Student: The target is UPF0213 protein F3I50_16835 from Gammaproteobacteria, or possibly one domain of it. Its site spans strands, helices and adjoining loops.

The target sequence is: MSQQWQLYIVRTAKGSLYTGITTDVMRRFDQHQTGRGARALRGKGPLALVFHCDAGDRASASRLEYQVKQLTRQQKLQLVAGQPVSLESWLGITAGD

The starting binder, a nanobody, is: QVQLVESGGGLVQAGGSLRLSCAASGFTSRNYVFAWFRRAPGKEREFVAAILWLFGDTFYTDSVKGRFTISRDHAKNTVSLQMNSLRPEDTAVYYCAATDLVRRLESGYSYWGQGTRVTVSA

Predicted structure:
Amino acid sequence: MSQQWQLYIVRTAKGSLYTGITTDVMRRFDQHQTGRGARALRGKGPLALVFHCDAGDRASASRLEYQVKQLTRQQKLQLVAGQPVSLESWLGITAGD
Amino acid sequence: QVQLVESGGGLVQAGGSLRLSCAASGFTSRNYVFAWFRRAPGKEREFVAAILWLFGDTFYTDSVKGRFTISRDHAKNTVSLQMNSLRPEDTAVYYCAATDLVRRLESGYSYWGQGTRVTVSA
């Protein structure tokens, strides 16, 4: 792995779930909290980081991000509550259903 | 050091109710998820319910939806599981678990209680 990407999920004050990828989750989350991040999260505070995991290289992280964004809100909550050891395995089981 | 202590287990007849409590101490951030897991005799530990400490979002495994309610009390640092309409198949040792969503170093739940036994008789 040349550069470690992470996948994360942020919860807004009203309960919306935002999925993203980054090489530094804590820095990116701080940007979101201070209004310097994604436009979709501006004014949506207080924010909470509710999930993050290693996602491999950029290509792998992008594939995982796409898959997580396709989940329903209930499925994303299942992911957050489960805190799975492997996101890829969890997505394969859930997607293969 | 996060510590979790369960209480409220016992023997109850089918159709009855119990309330489990998990006293939590030593956690310093508000970015925790708390969960109840259970292990029936001869079976693997399974997820029951979870709650986000900060916002109160909840999730339940399908077999307990409508019967169990997870809640938290910020003032008492407790997480509770109200179990109604209990069935013999709910018989298990129930474990409180927690992990820090921000500072977690490995996947899964990092902290576990010792468990409290629930027995539901026919």

Tutor: All structures and outcomes here are computed rather than measured, so real binding may differ. Numbering runs sequentially along each chain, without an antibody scheme.

Student: Describe the predicted binding consequence of the first trial, D57E.

Tutor: Decline. Asp57 in the binder's CDR2 forms salt bridges with the target's Arg11 and Arg73, while the variant cannot be placed reliably. Glutamate keeps the charge but is one carbon longer, so reach probably matters.

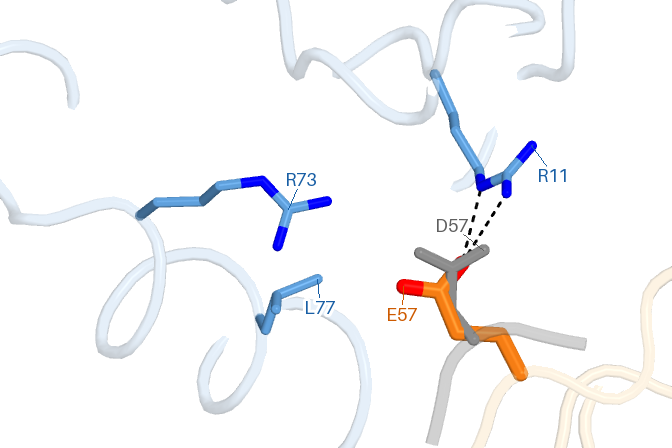
D57E, with the old side chain in gray, the new one in orange, and the target's Arg11, Arg73 and Leu77 in blue. In every panel, a dashed line is a polar contact in that particular model; some don't hold up in repeat predictions, and the text doesn't count them.

Student: Is F55E with Y109D a help, a hindrance, or neither?

Tutor: A large predicted hindrance. The binder's Phe55 lies against the target's Arg11, Pro46 and Ala48. The binder's Tyr109 rests on the target's Gln83 and hydrogen-bonds to its Ala81 backbone. Trading both rings for acids leaves no dependable pose, and the blame cannot be divided.

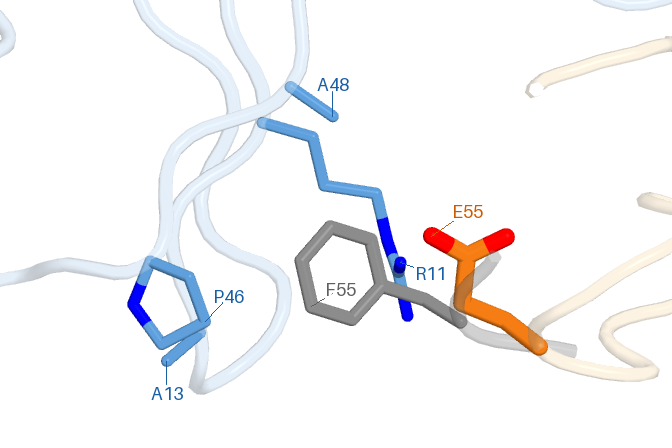
F55E beside the target's Arg11, Ala13, Pro46 and Ala48.

Student: Does Y109L alone make a weaker or stronger partner?

Tutor: Weaker, the prediction says. The new contacts are uncertain, but leucine lacks both the hydroxyl to bond with the target's Ala81 backbone and the flat ring to cover its Gln83. Hydrophobic bulk alone seems insufficient.

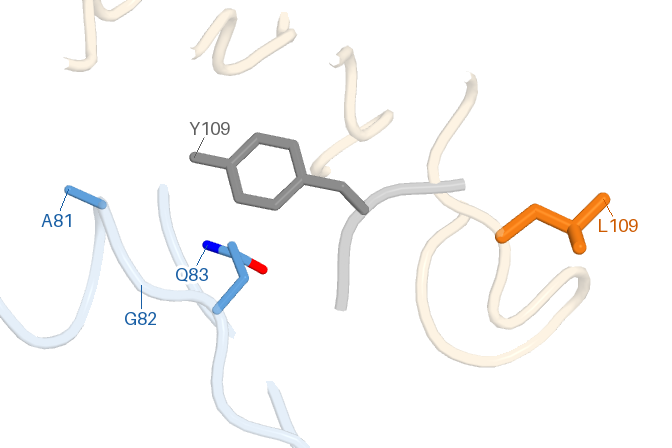
Y109L laid onto the earlier design's pose, near the target's Ala81, Gly82 and Gln83.

Student: How does L54M look for binding?

Tutor: Unremarkable, with predicted binding about the same. Neither side chain keeps a lasting hold on the target from this CDR2 position. The start remains the best design so far.

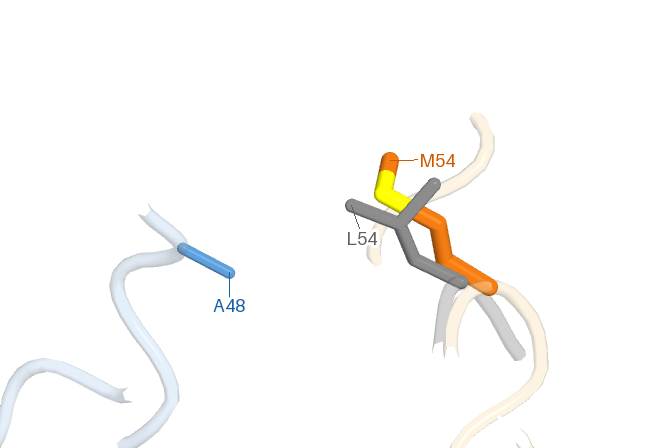
L54M near the target's Ala48.

Student: In brief, what follows from V33T with D57R?

Tutor: A steep predicted decline. Val33 in the binder's CDR1 only grazes the target's Gln83, whereas D57R puts a positive charge where an acid pairs with two target arginines. Repulsion is plausible, but the pose is unresolved and neither mutation is isolated.

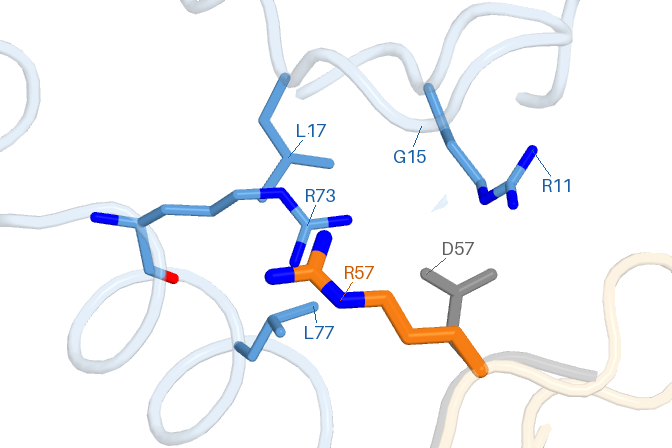
D57R laid onto the earlier design's pose, with target residues including Arg11, Arg73 and Leu77.

Student: What is your verdict on S107P?

Tutor: A help to predicted binding, so it is kept. Ser107 in the binder's CDR3 touches the target's Val85 and hydrogen-bonds to its backbone. Proline gives up the bond but keeps the contact. Its nonpolar ring may suit valine better, or may stiffen the loop.

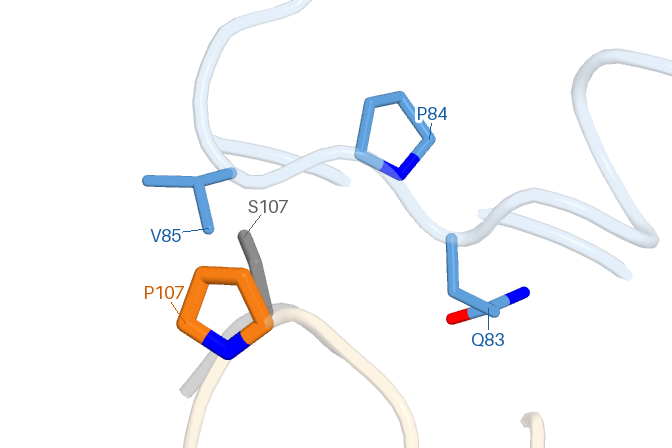
S107P beside the target's Gln83, Pro84 and Val85.

Student: Is the partner weaker or stronger with L105R added?

Tutor: Apparently neither, as modelled, so the binder keeps Leu105. Neither leucine nor arginine engages the target steadily, which may explain why such different chemistry matters so little.

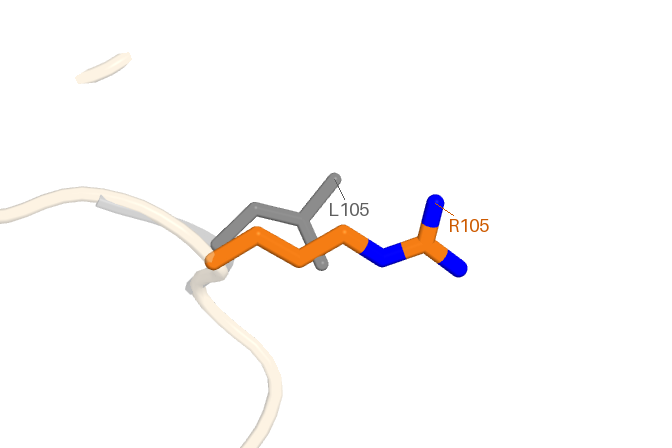
L105R, with no target residue close enough to draw.

Student: How does T99V look?

Tutor: Very promising: predicted binding improves greatly, giving a new best design so far. Both residues sit against the target's Gln83, but valine replaces a hydroxyl with a methyl, perhaps seating CDR3 better. Elsewhere, the binder's Leu52 gains contact with the target's Val50, and Phe55 gains packing against the target's Ala13 and Pro46, although hydrogen bonds to the target's His52 and Gln83 are lost.

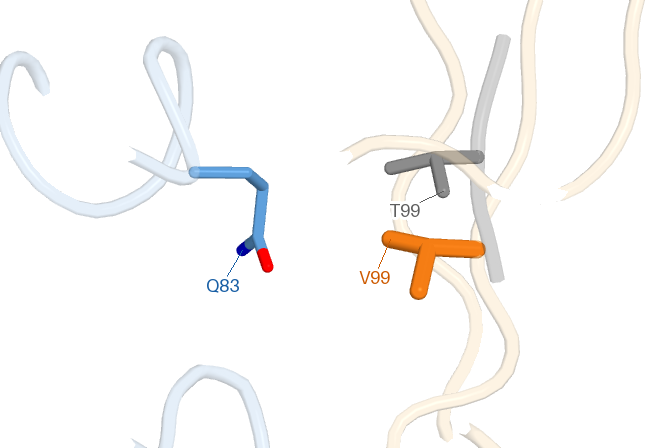
T99V beside the target's Gln83.

Student: Sum up the binding consequence of R30W.

Tutor: A sharp computed decline. Arg30 in the binder's CDR1 hydrogen-bonds to the target's Gln33, whereas tryptophan finds no steady partner. The bulky ring may disturb the loop, but the contacts alone don't explain so large a drop.

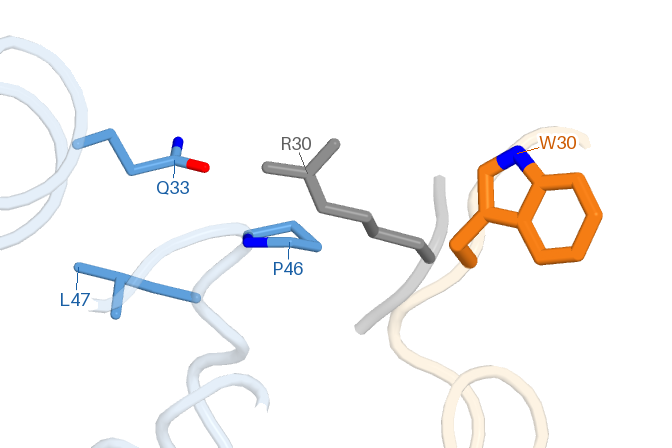
R30W near the target's Gln33, Pro46 and Leu47.

Student: Do N31S and L52N together help or hinder?

Tutor: They are predicted to hinder badly. The binder's Asn31 hydrogen-bonds to the target's Leu49 backbone, and Leu52 meets the target's Val50. Serine may be too short and asparagine too polar for this strand, but the variant's placement is uncertain and either mutation could be responsible.

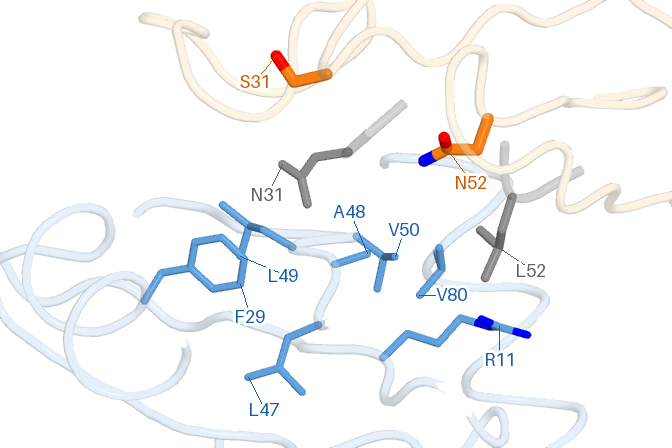
N31S and L52N, with target residues including Phe29, Leu49 and Val50.

Student: Is the variant with R30N and F59N a weaker or stronger partner?

Tutor: Stronger, by prediction, and both mutations carry forward. The binder's Asn30 loses the bond to the target's Gln33 and just brushes its Ala48, so that bond appears dispensable. The binder's Asn59 lies along the target's helix at Leu77, Gln78 and Ala81, as phenylalanine does, and nearby Asp57 gains contact with the target's Leu77. This trial cannot separate the two effects.

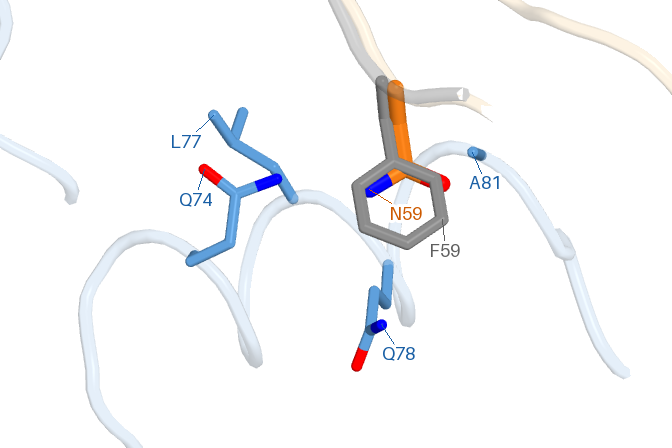
F59N beside the target's Gln74, Leu77, Gln78 and Ala81.

Student: How does N59D look for binding?

Tutor: Essentially unchanged in the model, so the binder keeps Asn59. Aspartate still meets the target's Gln78 and Ala81 but leaves its Leu77. A negative charge seems tolerated without adding anything.

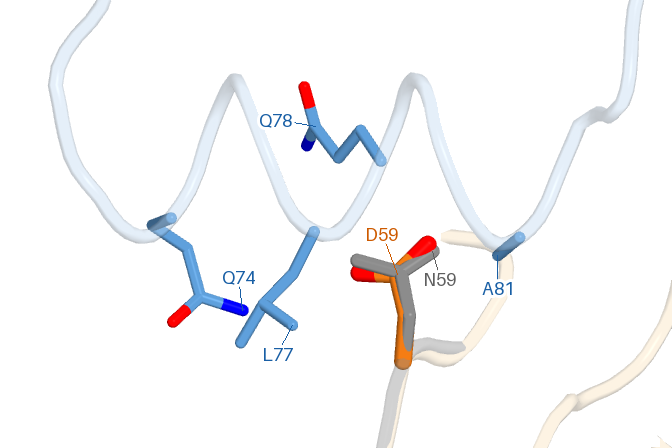
N59D beside the target's Gln74, Leu77, Gln78 and Ala81.

Student: What is the expected effect of T58S?

Tutor: Negligible. Both side chains only skim the target's Leu77, so threonine's extra methyl probably does little. The binder retains Thr58.

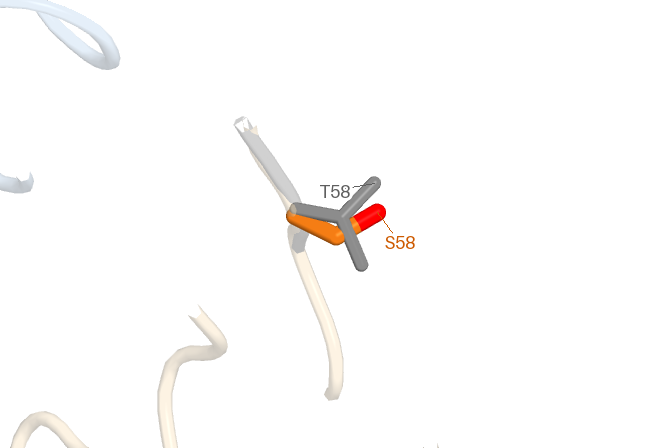
T58S, with no target residue near enough to show.

Student: Is V102A a help, a hindrance, or neither?

Tutor: A hindrance to modelled binding. The binder's Val102 nestles against the target's Met26 and Phe29, while alanine hardly reaches the methionine. This hydrophobic patch seems to need more than a single methyl.

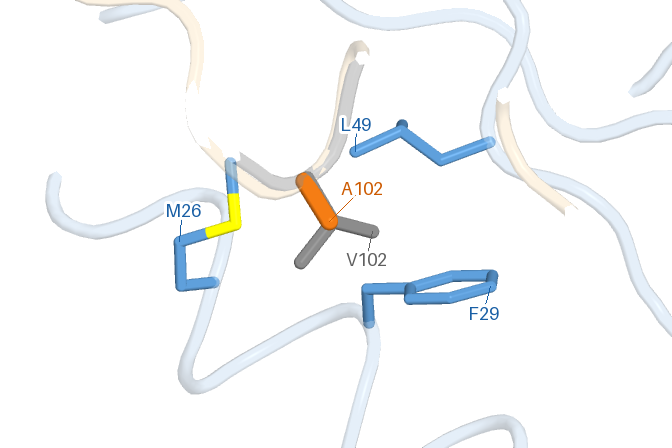
V102A beside the target's Met26, Phe29 and Leu49.

Student: Does F55Y weaken or strengthen the pairing?

Tutor: It strengthens predicted binding and joins the best design so far. The ring still rests on the target's Arg11 and Ala13, while packing against its Pro46 and Ala48 gives way to a hydrogen bond with the Pro46 backbone. The added hydroxyl probably anchors the ring to this loop.

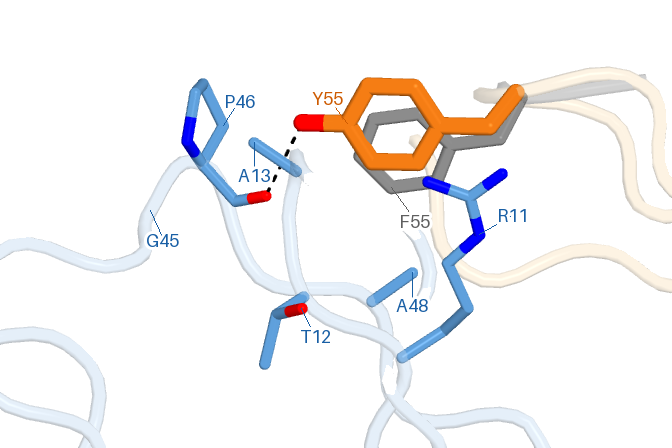
F55Y, with target residues including Arg11, Ala13, Pro46 and Ala48.

Student: How does G108E look?

Tutor: Very poor; computed binding deteriorates sharply. The binder's Gly108 shares a backbone-to-backbone hydrogen bond with the target's Gln83. Glutamate loses it and leans on the target's Val85, while some contacts with the target's Phe29, His52 and Leu77 also go. Having no side chain may be what lets glycine approach so closely.

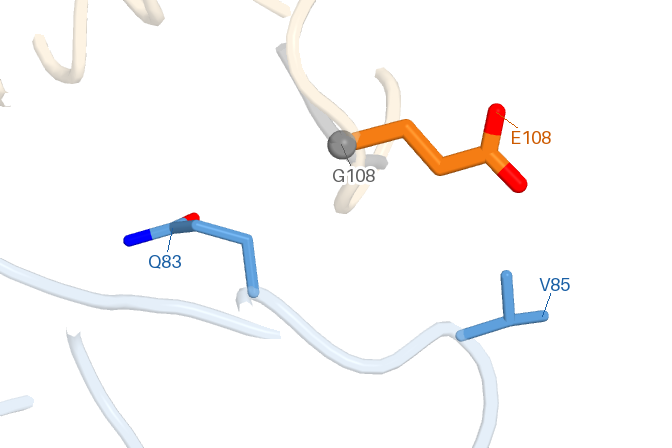
G108E beside the target's Gln83 and Val85.

Student: Briefly, what does N59F do to binding?

Tutor: Little is predicted to change, so the binder's Asn59 stays. Phenylalanine covers the target's Leu77, Gln78 and Ala81 and adds its Gln74, without evident benefit. This reversal hints that the earlier paired gain owes more to R30N, although the design now also carries F55Y.

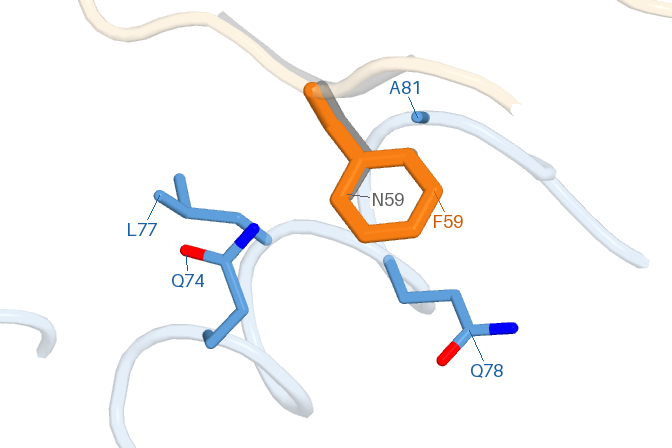
N59F beside the target's Gln74, Leu77, Gln78 and Ala81.

Student: What is your verdict on L101P?

Tutor: A major predicted hindrance. The binder's Leu101 spreads over the target's strand at Leu49, Val50, Phe51 and His52. Proline keeps the backbone hydrogen bond to the target's His52, but its packing shrinks to Val50, and other binder residues lose touch with the target's Phe29 and Val50. The compact ring probably covers too little and may bend the loop.

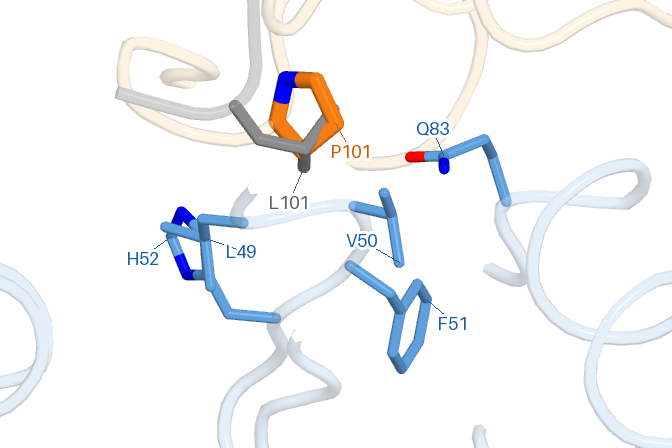
L101P beside the target's Leu49, Val50, Phe51, His52 and Gln83.

Student: Does A50W with N59S make a weaker or stronger partner?

Tutor: Far weaker, it appears from the model. The binder's Ala50 touches the target's Ala81, and tryptophan also reaches its Leu77 and Val80. However, the binder's Ser59 keeps only the target's Leu77, and Asn31 in CDR1 loses its hold on the target's Phe29 and Leu49. The large ring might shift the binder, though serine could share the blame.

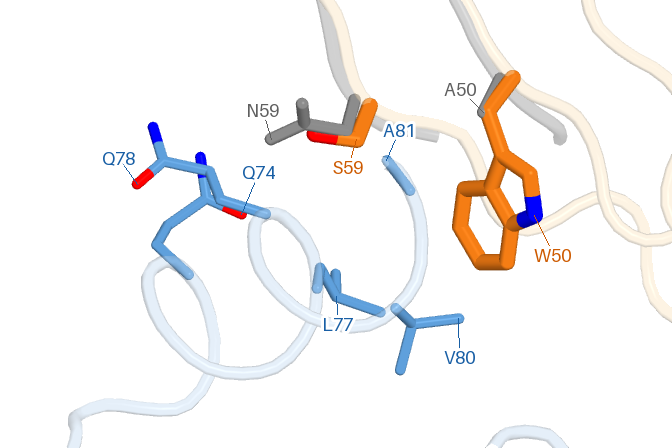
A50W and N59S beside the target's Gln74, Leu77, Gln78, Val80 and Ala81.

Student: Which design is best overall?

Tutor: The one carrying R30N, F55Y, F59N, T99V and S107P. Its predicted binding is far better than the start's, and its interface is confidently modelled.

Its sequence is: QVQLVESGGGLVQAGGSLRLSCAASGFTSNNYVFAWFRRAPGKEREFVAAILWLYGDTNYTDSVKGRFTISRDHAKNTVSLQMNSLRPEDTAVYYCAAVDLVRRLEPGYSYWGQGTRVTVSA

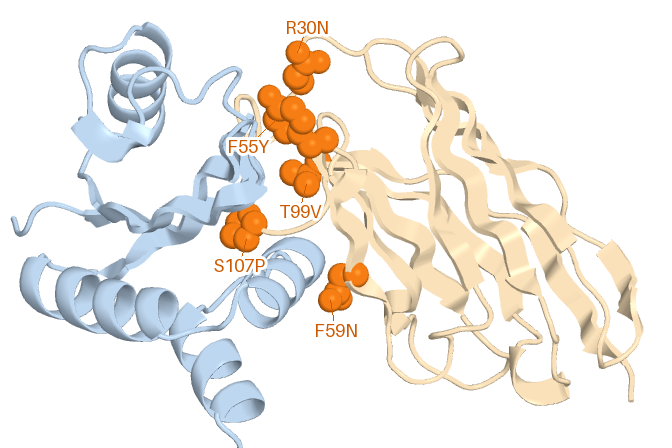
The whole final complex, with the target in pale blue, the binder in pale orange, and side chains that differ from the start as orange spheres.

Student: What does this target want from a binder?

Tutor: The predictions favor a CDR3 with fitted nonpolar side chains: Val99 against the target's Gln83, Leu101 along the target's strand, Val102 on the target's Met26 and Phe29, and Pro107 on the target's Val85. Around these, the binder's Asn31, Tyr55, Arg104, Gly108 and Tyr109 hydrogen-bond to the target's backbone. In CDR2, they favor the short acid Asp57 for the target's Arg11 and Arg73.

Binder positions 54, 58, 59 and 105 tolerate the single mutations tried. The predictions disfavor lengthening the binder's Asp57, shrinking Val102, replacing Tyr109 with leucine, or placing tryptophan at 30, proline at 101 or glutamate at 108. Paired mutations also suggest caution with bulk at binder position 50, polarity at 52, an acid at 55 and a positive charge at 57.